The target is the Retrotransposon Copia-like N-terminal domain-containing protein of Prunus dulcis.

Target sequence: MGDSFGTFKVEPSSPYYINNSDHPGLVIVPKPLNGDNYATWRRFMTVSLNAKNKLGFVDGTLKKPSLESNRDEHEVWMCCNDMVFSWIVNMLDPEINDSVIYCTTAHAIWEDLRE

Starting minibinder sequence: NKKKKLKKKKKQILYGFLIPNVLRVFSYSMRQIKKEALETGDIEKGLILMEENIKIYGDIGIENIKKIQ

Computed backbone of the complex, before any changes:
């Protein structure tokens, strides 16, 4: 990982801020997504993501910054996206839809699971 | 056993993304802790948080490797 992170300031109110208690291994919903609990799973996941100021990564409102025009913000966005992606993947039953294995962003997997 | 093999392959692909993702998040988290420690002057708190992060992210890495097997 490069040194570029050191020049971009992230305030605690920013969607890019991570609390010391936030890490990719967190369990943020009570049960993994299976074929029968999507509505409940989505509701809990949405509340948890909103409380952590990360909902924008899944609902498409926080867009990936241009690498050409905003390299530092782009890198920070990628890190936060990776964390949200990990939270979602860790709460999926392994028997879920095959198409999720092609998703690489939190937004993509969030939208794929909607079907 | 074809179903078992396919399920294992899907699991390996899906969880295989988590290993590099965890490393990227770890690097970012460590940099944020360092930056806050320098800005506040509370270096001791920063060192404690860094030590905790190393343990947490190490455990996550081990668990992600286990999920692929």
């Amino acid at each position: 990982m490069g040194d570029s992170f050191g020049t971009f300031k992230v305030e605690p109110s920013s969607p890019y801020y991570i609390n010391n208690s936030d890490h990719p291994g967190l369990v943020i919903v009570p049960k993994p997504l299976n074929g029968d609990n999507y509505a409940t799973w989505r509701r809990f996941m949405t509340v948890s993501l909103n409380a952590k100021n990360k909902l924008g990564f899944v609902d498409g409102t926080l867009k990936k910054p241009s690498l050409e025009s905003n390299r530092d913000e782009h890198e920070v966005w990628m890190c936060c996206n990776d964390m949200v992606f990990s939270w979602i993947v860790n709460m999926l039953d392994p028997e879920i839809n095959d198409s999720v294995i092609y998703c690489t962003t939190a937004h993509a997997i969030w939208e794929d699971l909607r079907e | 056993n074809k179903k078992k093999k396919l399920k294992k392959k899907k699991k390996q692909i899906l969880y295989g993304f988590l290993i590099p993702n965890v490393l990227r998040v770890f690097s970012y988290s460590m940099r944020q802790i360092k930056k806050e420690a320098l800005e506040t002057g509370d270096i001791e708190k920063g060192l404690i948080l860094m030590e905790e992060n190393i343990k947490i992210y190490g455990d996550i890495g081990i668990e992600n490797i286990k999920k692929i097997q």

All structures and binding outcomes here are computed predictions, not measurements.

Q: The binder's N21 touches target D82, its I60 meets target H23 and G25, and its N64 grazes target N90. What follows from N to R at position 21, I to V at 60 and N to L at 64?

A: The result is a better predicted binder and becomes the best design so far. R21 forms a salt bridge with target D82, lies against F85 and hydrogen-bonds to the T104 backbone. V60 keeps only G25, and L64 makes no lasting contact. The new charge pair probably helps, though this round cannot separate the substitutions.

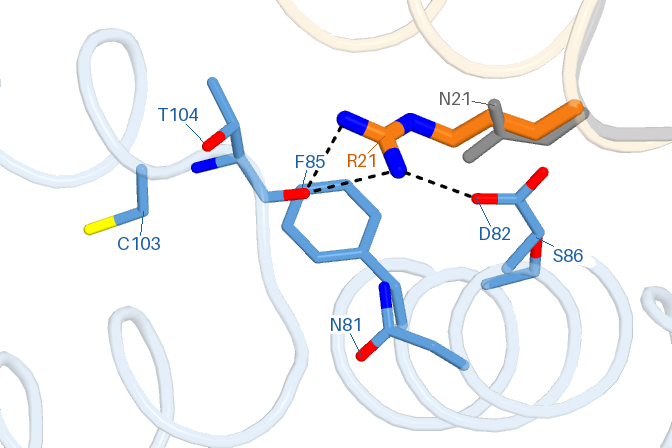
N to R at position 21 near target D82, F85 and T104, with the old side chain gray, the new one orange and target residues blue. In every panel, a dashed line is a polar contact in that particular model; some don't hold up in repeat predictions, and the text doesn't count them.

Q: Binder Y15 rests on target V89, and binder L49 on target N20. What about Y to H at position 15 with L to F at 49?

A: The pair is predicted to be tolerated, without gain, and is not kept. H15 only brushes target V89 and N90, while F49 still meets N20. New binder contacts with target P94 and V100 may offset the looser fit at V89.

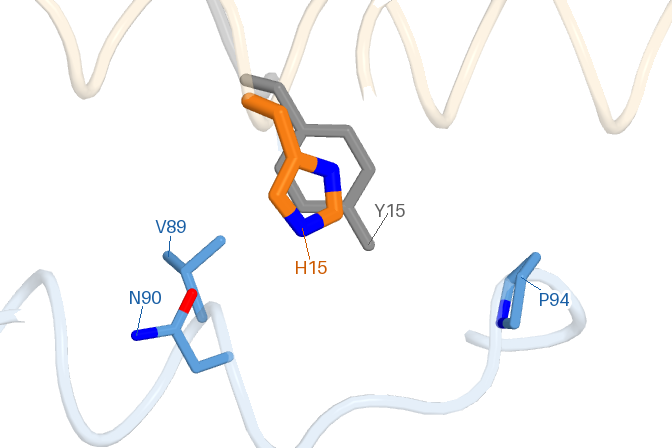
Y to H at position 15, with target V89, N90 and P94.

Q: In the binder's first helix, F17 skims target I101 and L18 covers target F85, S86 and V89. How do F to Q at position 17 and L to Q at 18 fare?

A: They are predicted to strengthen binding, and both are carried forward. Q17 lies against target I101 and hydrogen-bonds to its backbone, which a phenylalanine side chain cannot do. Q18 retains F85 and V89. The closer fit at I101 is a plausible source of the gain.

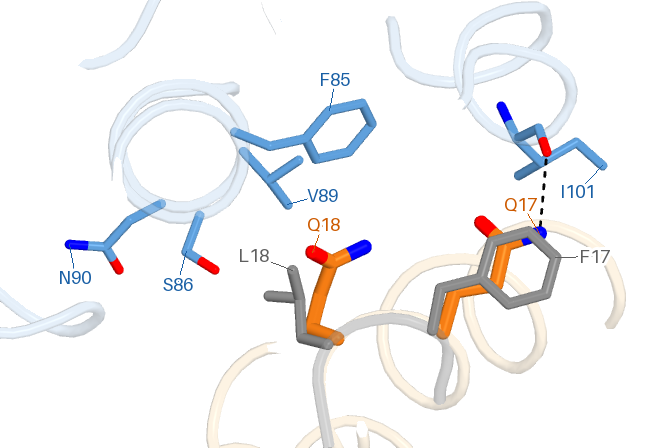
F to Q at position 17 and L to Q at 18, with target F85, S86, V89 and I101.

Q: Binder Y15 still leans on target V89. What does Y to K at position 15 do?

A: It is predicted to diminish binding and is dropped. K15 finds no stable partner, and binder R21 loses its salt bridge to target D82. A ring, whether tyrosine or histidine, may sit beside V89 more comfortably than a flexible, charged chain.

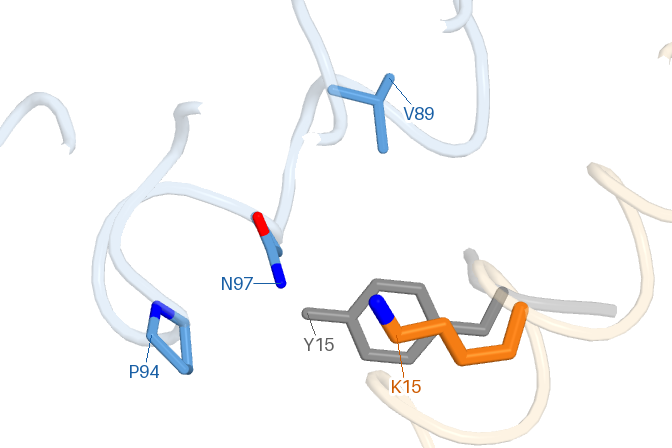
Y to K at position 15, with target V89, P94 and N97.

Q: Binder R24 lies along target M78 and C79 and pairs with D82. Binder Q32 touches target Y17 and I18, hydrogen-bonding to the latter's backbone. What comes of R to I at position 24 and Q to N at 32?

A: This is a poorer predicted binder, so it is set aside. I24 keeps only target C79, and the shorter N32 loses hold of the target. Losing the salt bridge, the hydrogen bond or both could be responsible.

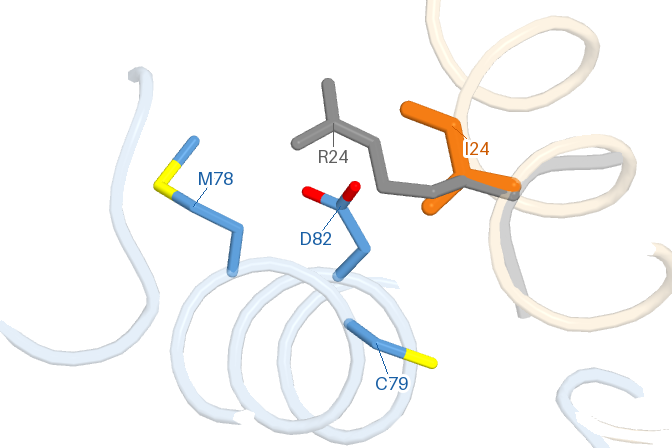
R to I at position 24, with target M78, C79 and D82.

Q: Binder Q18 contacts target F85 and V89, and binder E36 hydrogen-bonds to target Y17. What is the effect of Q to P at position 18 with E to Q at 36?

A: The pair is predicted to be severely damaging and is discarded. The binder can no longer be placed reliably on the target. Proline lacks the backbone NH that a helix needs, so it is the likelier cause, though it is not tested alone.

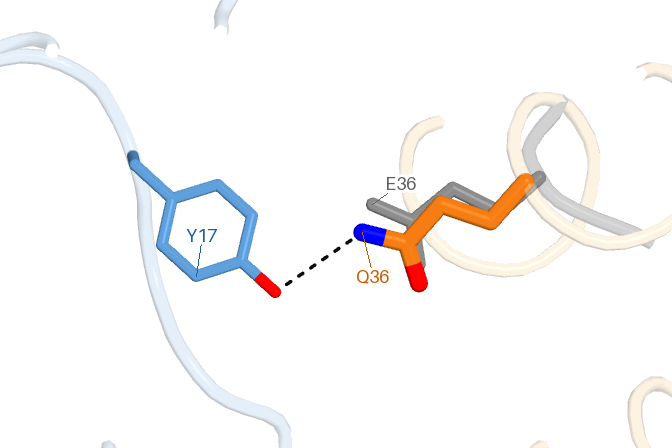
E to Q at position 36, with target Y17.

Q: Binder K7 just reaches target E95, while binder R21 touches target F85 and pairs with D82. How does the design respond to K to Y at position 7 and R to I at 21?

A: The change is computed to be unfavorable and is not adopted. Y7 settles against target P94 and E95. I21 still touches D82 and F85 but cannot form a salt bridge, which may outweigh the added packing.

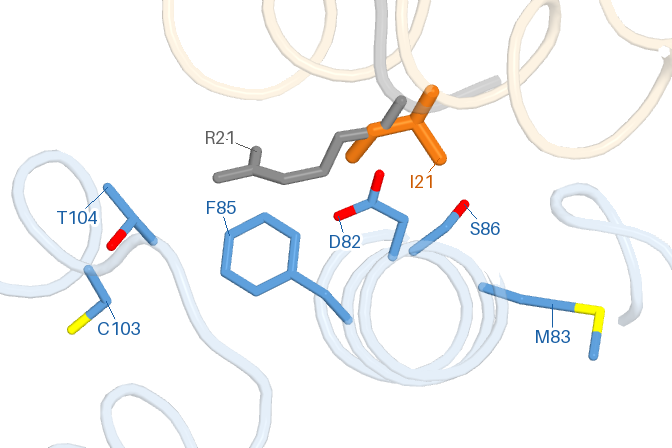
R to I at position 21, with target D82, F85 and T104.

Q: Binder K34 and L38, in the first helix, have no consistent target partners. What about K to R at position 34 and L to K at 38?

A: Predicted binding is essentially unchanged, and the best design so far stands. Neither new side chain engages the target, which likely explains the indifference.

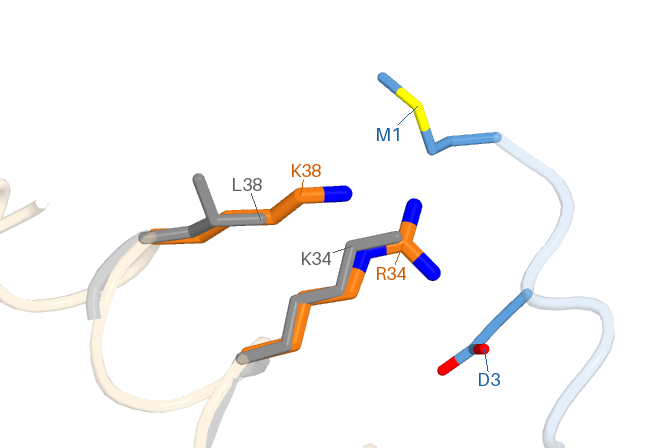
K to R at position 34 and L to K at 38, with target M1 and D3.

Q: Binder Q18 meets target F85 and V89, while binder L38 and L47 make no regular contact. What happens with Q to L at position 18, L to K at 38 and L to E at 47?

A: The set is computed to be neutral and is not kept. L18 regains target S86, and K38 and E47 stay uninvolved. Binder Q17 trades its hydrogen bond to target I101 for contact with F85. Position 18 seems to accept either leucine or glutamine.

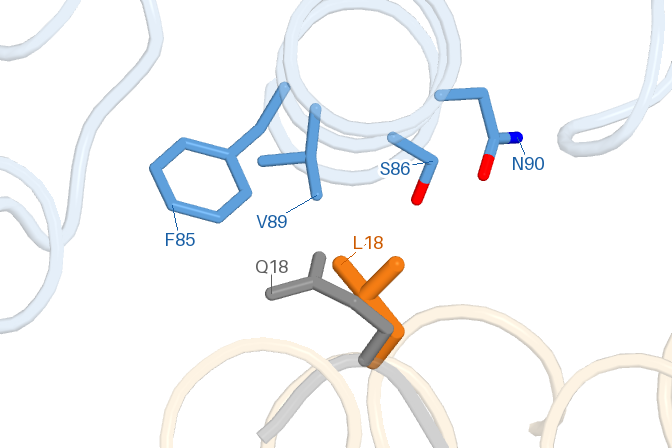
Q to L at position 18, with target F85, S86 and V89.

Q: Binder Y28 nestles among target F5, I18, V76 and C79 and hydrogen-bonds to the Y16 backbone. Binder Q32 bonds to target I18, and binder V60, in the second helix, touches target G25. What results from Y to F at position 28, Q to F at 32 and V to Q at 60?

A: The design is a far poorer predicted binder and is dropped. F28 lacks the hydroxyl that bonded to target Y16, and F32 disengages. Q60 gains hydrogen bonds to target H23 and the G25 backbone, but these apparently cannot make up for the losses.

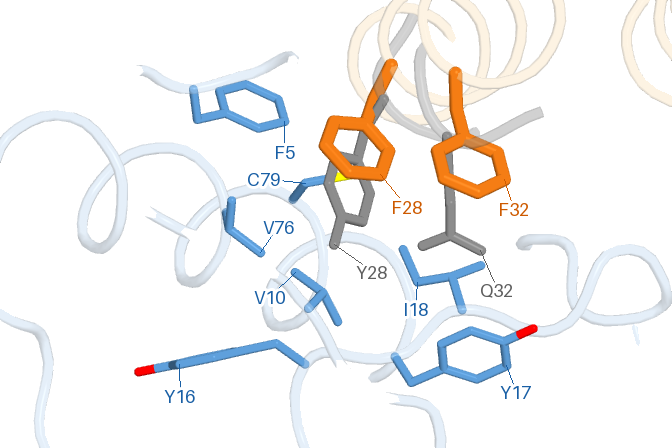
Y to F at position 28 and Q to F at 32, with target Y16, Y17, I18, V76 and C79.

Q: Binder R31 touches F5, near the target's N-terminus. What does R to W at position 31 do?

A: It is predicted to boost binding, giving a new best design so far. W31 contacts both target F5 and F8. Its broad indole ring probably covers these hydrophobic loop residues better than arginine does.

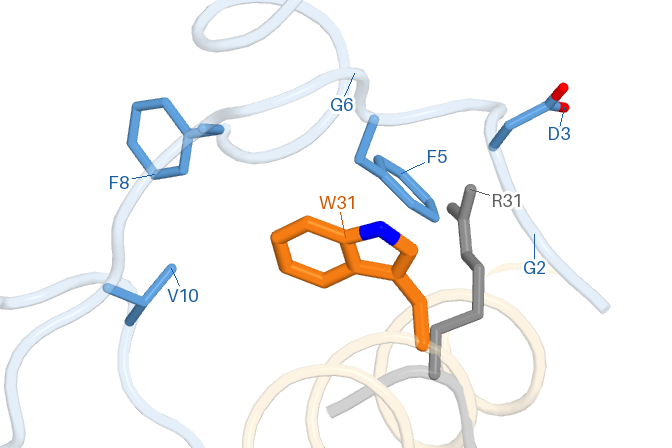
R to W at position 31, with target F5 and F8.

Q: Binder Q17 lies against target I101 and bonds to its backbone. How does Q to F at position 17 fare alone?

A: This reversal is predicted to weaken binding, so Q17 stays. F17 loses both the bond and the packing, supporting the view that glutamine here contributed to the earlier gain.

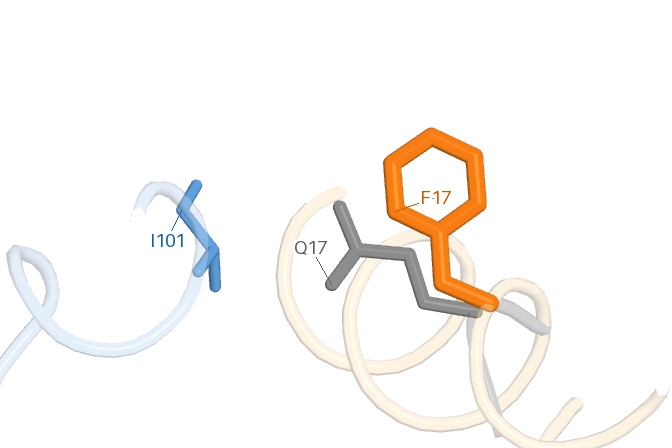
Q to F at position 17, with target I101.

Q: Binder E36 touches and hydrogen-bonds to target Y17. What about E to L at position 36?

A: The substitution is predicted to be tolerated, but brings no benefit and is not kept. L36 lets go of target Y17, so that bond appears dispensable. This further implicates the proline in the round that paired P18 with Q36.

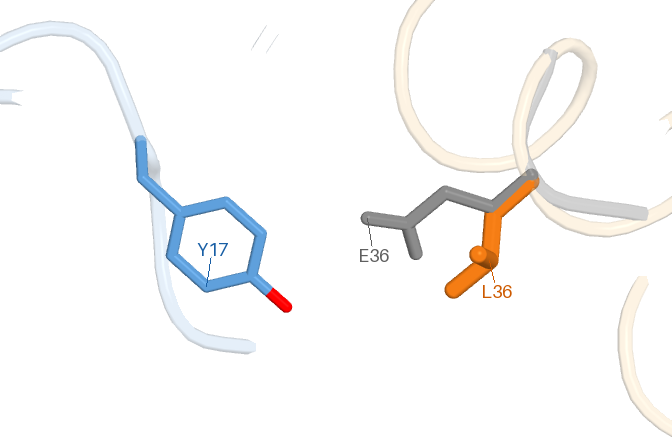
E to L at position 36, with target Y17.

Q: Binder W31 spans target F5 and F8, while binder K55 has no regular partner. What follows from W to R at position 31 and K to S at 55?

A: Together they are computed to be unfavorable, and neither is kept. R31 holds target F5 but gives up F8, while S55 remains uninvolved. Reduced aromatic packing is the likely cost.

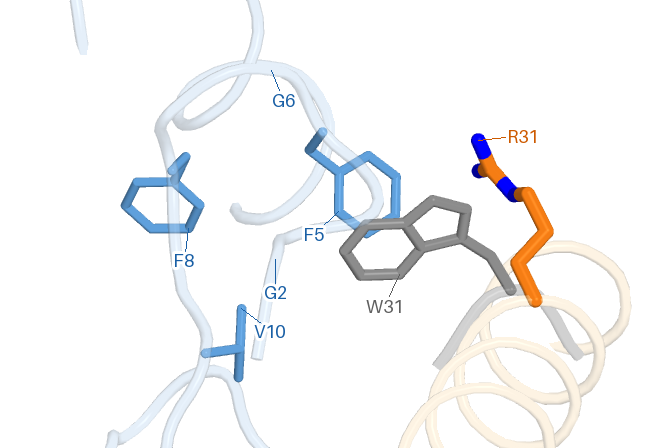
W to R at position 31, with target F5 and F8.

Q: Y57, in the binder's second helix, rests against target H23 and P24. What is the effect of Y to F at position 57?

A: Predicted binding stays about level, and Y57 is retained. F57 makes the same contacts, suggesting that the ring does the work and the hydroxyl adds little.

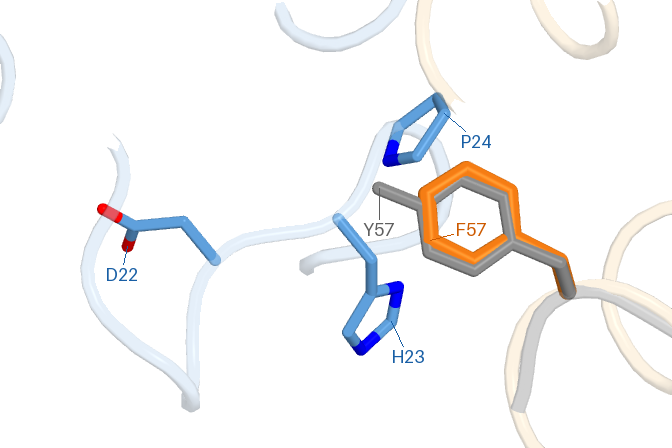
Y to F at position 57, with target D22, H23 and P24.

Q: Binder R21 pairs with target D82 and lies against F85. What does R to A at position 21 do?

A: It is predicted to be damaging and is rejected. A21 still touches target D82 but loses the salt bridge and F85, and binder Q17 and Q18 also shed contacts. Alongside the asparagine and isoleucine designs, this suggests that both length and positive charge matter here.

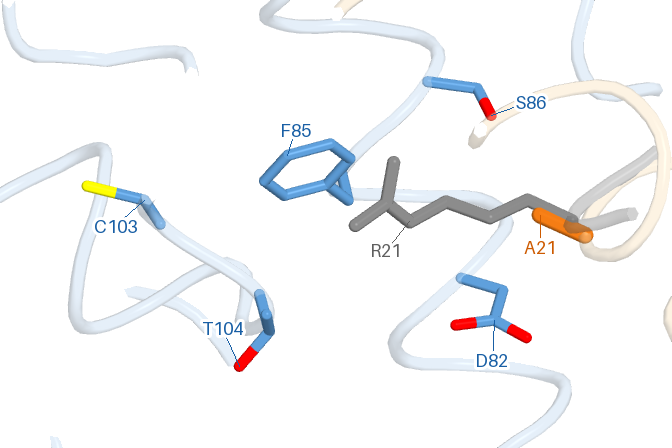
R to A at position 21, with target D82 and F85.

Q: Binder Y28 now touches target F5, I18, V76, C79 and C80 and bonds to the Y16 backbone. How does Y to W at position 28 fare?

A: It yields a poorer predicted binder and is set aside. W28 keeps the hydrogen bond and most of the packing, exchanging target C80 for V10, so its own contacts hardly explain the result. The larger ring may disturb its neighbor, since binder W31 loses target F8.

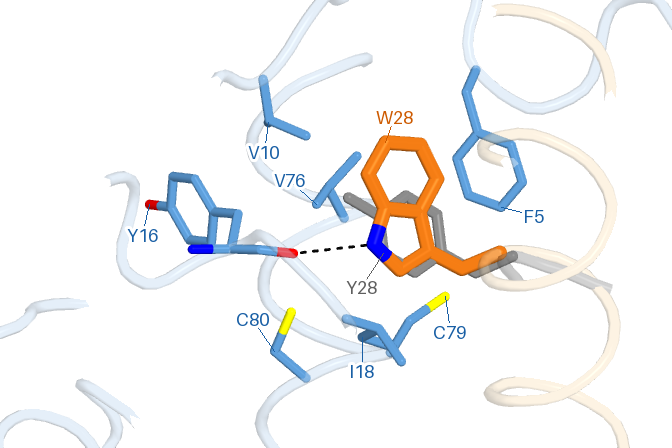
Y to W at position 28, with target F5, V10, Y16, I18 and C80.

Q: Starting again from binder Y28, with its packing and its bond to target Y16, what about Y to I at position 28?

A: This is predicted to weaken binding sharply, and Y28 stays. I28 reaches only target C79, while binder W31 loses target F8 and binder Q32 loses its bond to target I18. Isoleucine seems too short to fill the site and offers no hydrogen bond.

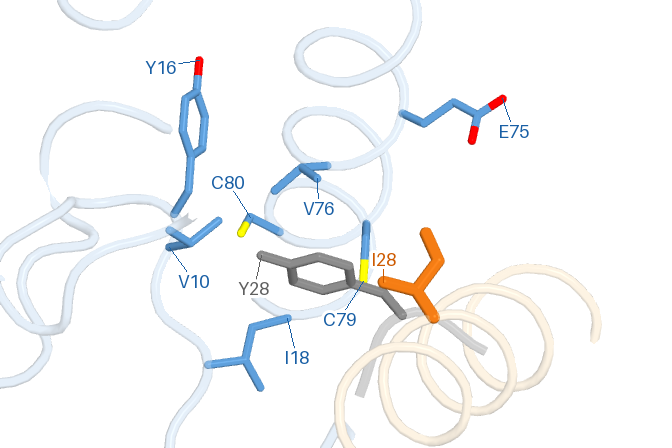
Y to I at position 28, with target Y16, I18, V76, C79 and C80.

Q: Binder S29 and I43 make no lasting contacts, and binder W31 covers target F5 and F8. What comes of S to K at position 29, W to R at 31 and I to G at 43?

A: The combination is predicted to diminish binding and is not adopted. K29 hydrogen-bonds to target N20 and the I18 backbone, but R31 leaves both phenylalanines and merely grazes E75 and C79. Losing that packing probably hurts, and G43, still out of contact, may loosen the second helix.

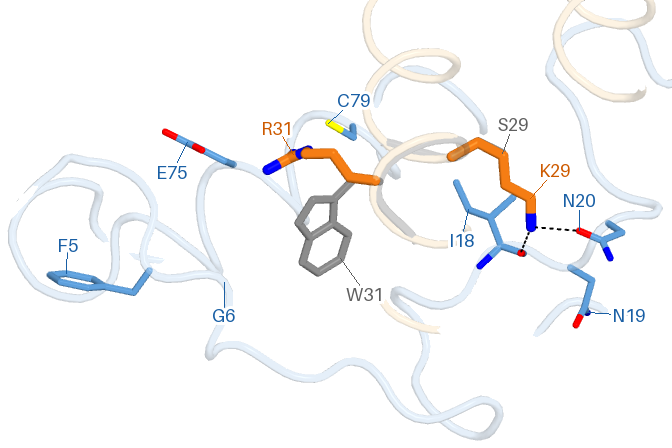
S to K at position 29 and W to R at 31, with target F5, I18, N20, E75 and C79.

The best design overall is a far better predicted binder than the start, with a confidently modelled interface. It carries F to Q at position 17, L to Q at 18, N to R at 21, R to W at 31, I to V at 60 and N to L at 64.

Final sequence: NKKKKLKKKKKQILYGQQIPRVLRVFSYSMWQIKKEALETGDIEKGLILMEENIKIYGDVGIELIKKIQ

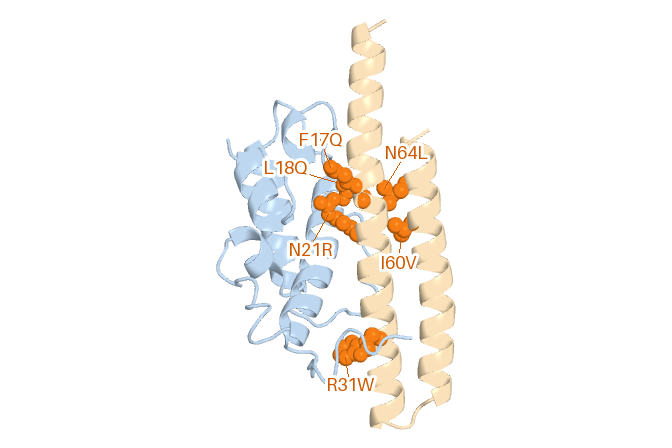
The final complex, with the target pale blue, the binder pale orange and side chains that differ from the start as orange spheres.

For this target, the predictions favor a binder whose first helix combines aromatic packing with well-placed polar groups. They prefer tyrosine at position 28, fitting among target F5, I18, V76, C79 and C80 while bonding to the Y16 backbone. They also favor tryptophan at 31 against target F5 and F8, arginine at 21 against target D82, and glutamine at 17 against target I101. Binder R24 and Q32 look worth keeping, although neither is changed alone.

There is more predicted freedom elsewhere in the binder: tyrosine or histidine at 15, leucine or glutamine at 18, glutamate or leucine at 36, and tyrosine or phenylalanine at 57. The predictions argue against lysine at 15, phenylalanine at 17, proline within the first helix, small or hydrophobic residues at 21, replacing Y28, and giving up W31 even when new hydrogen bonds form nearby.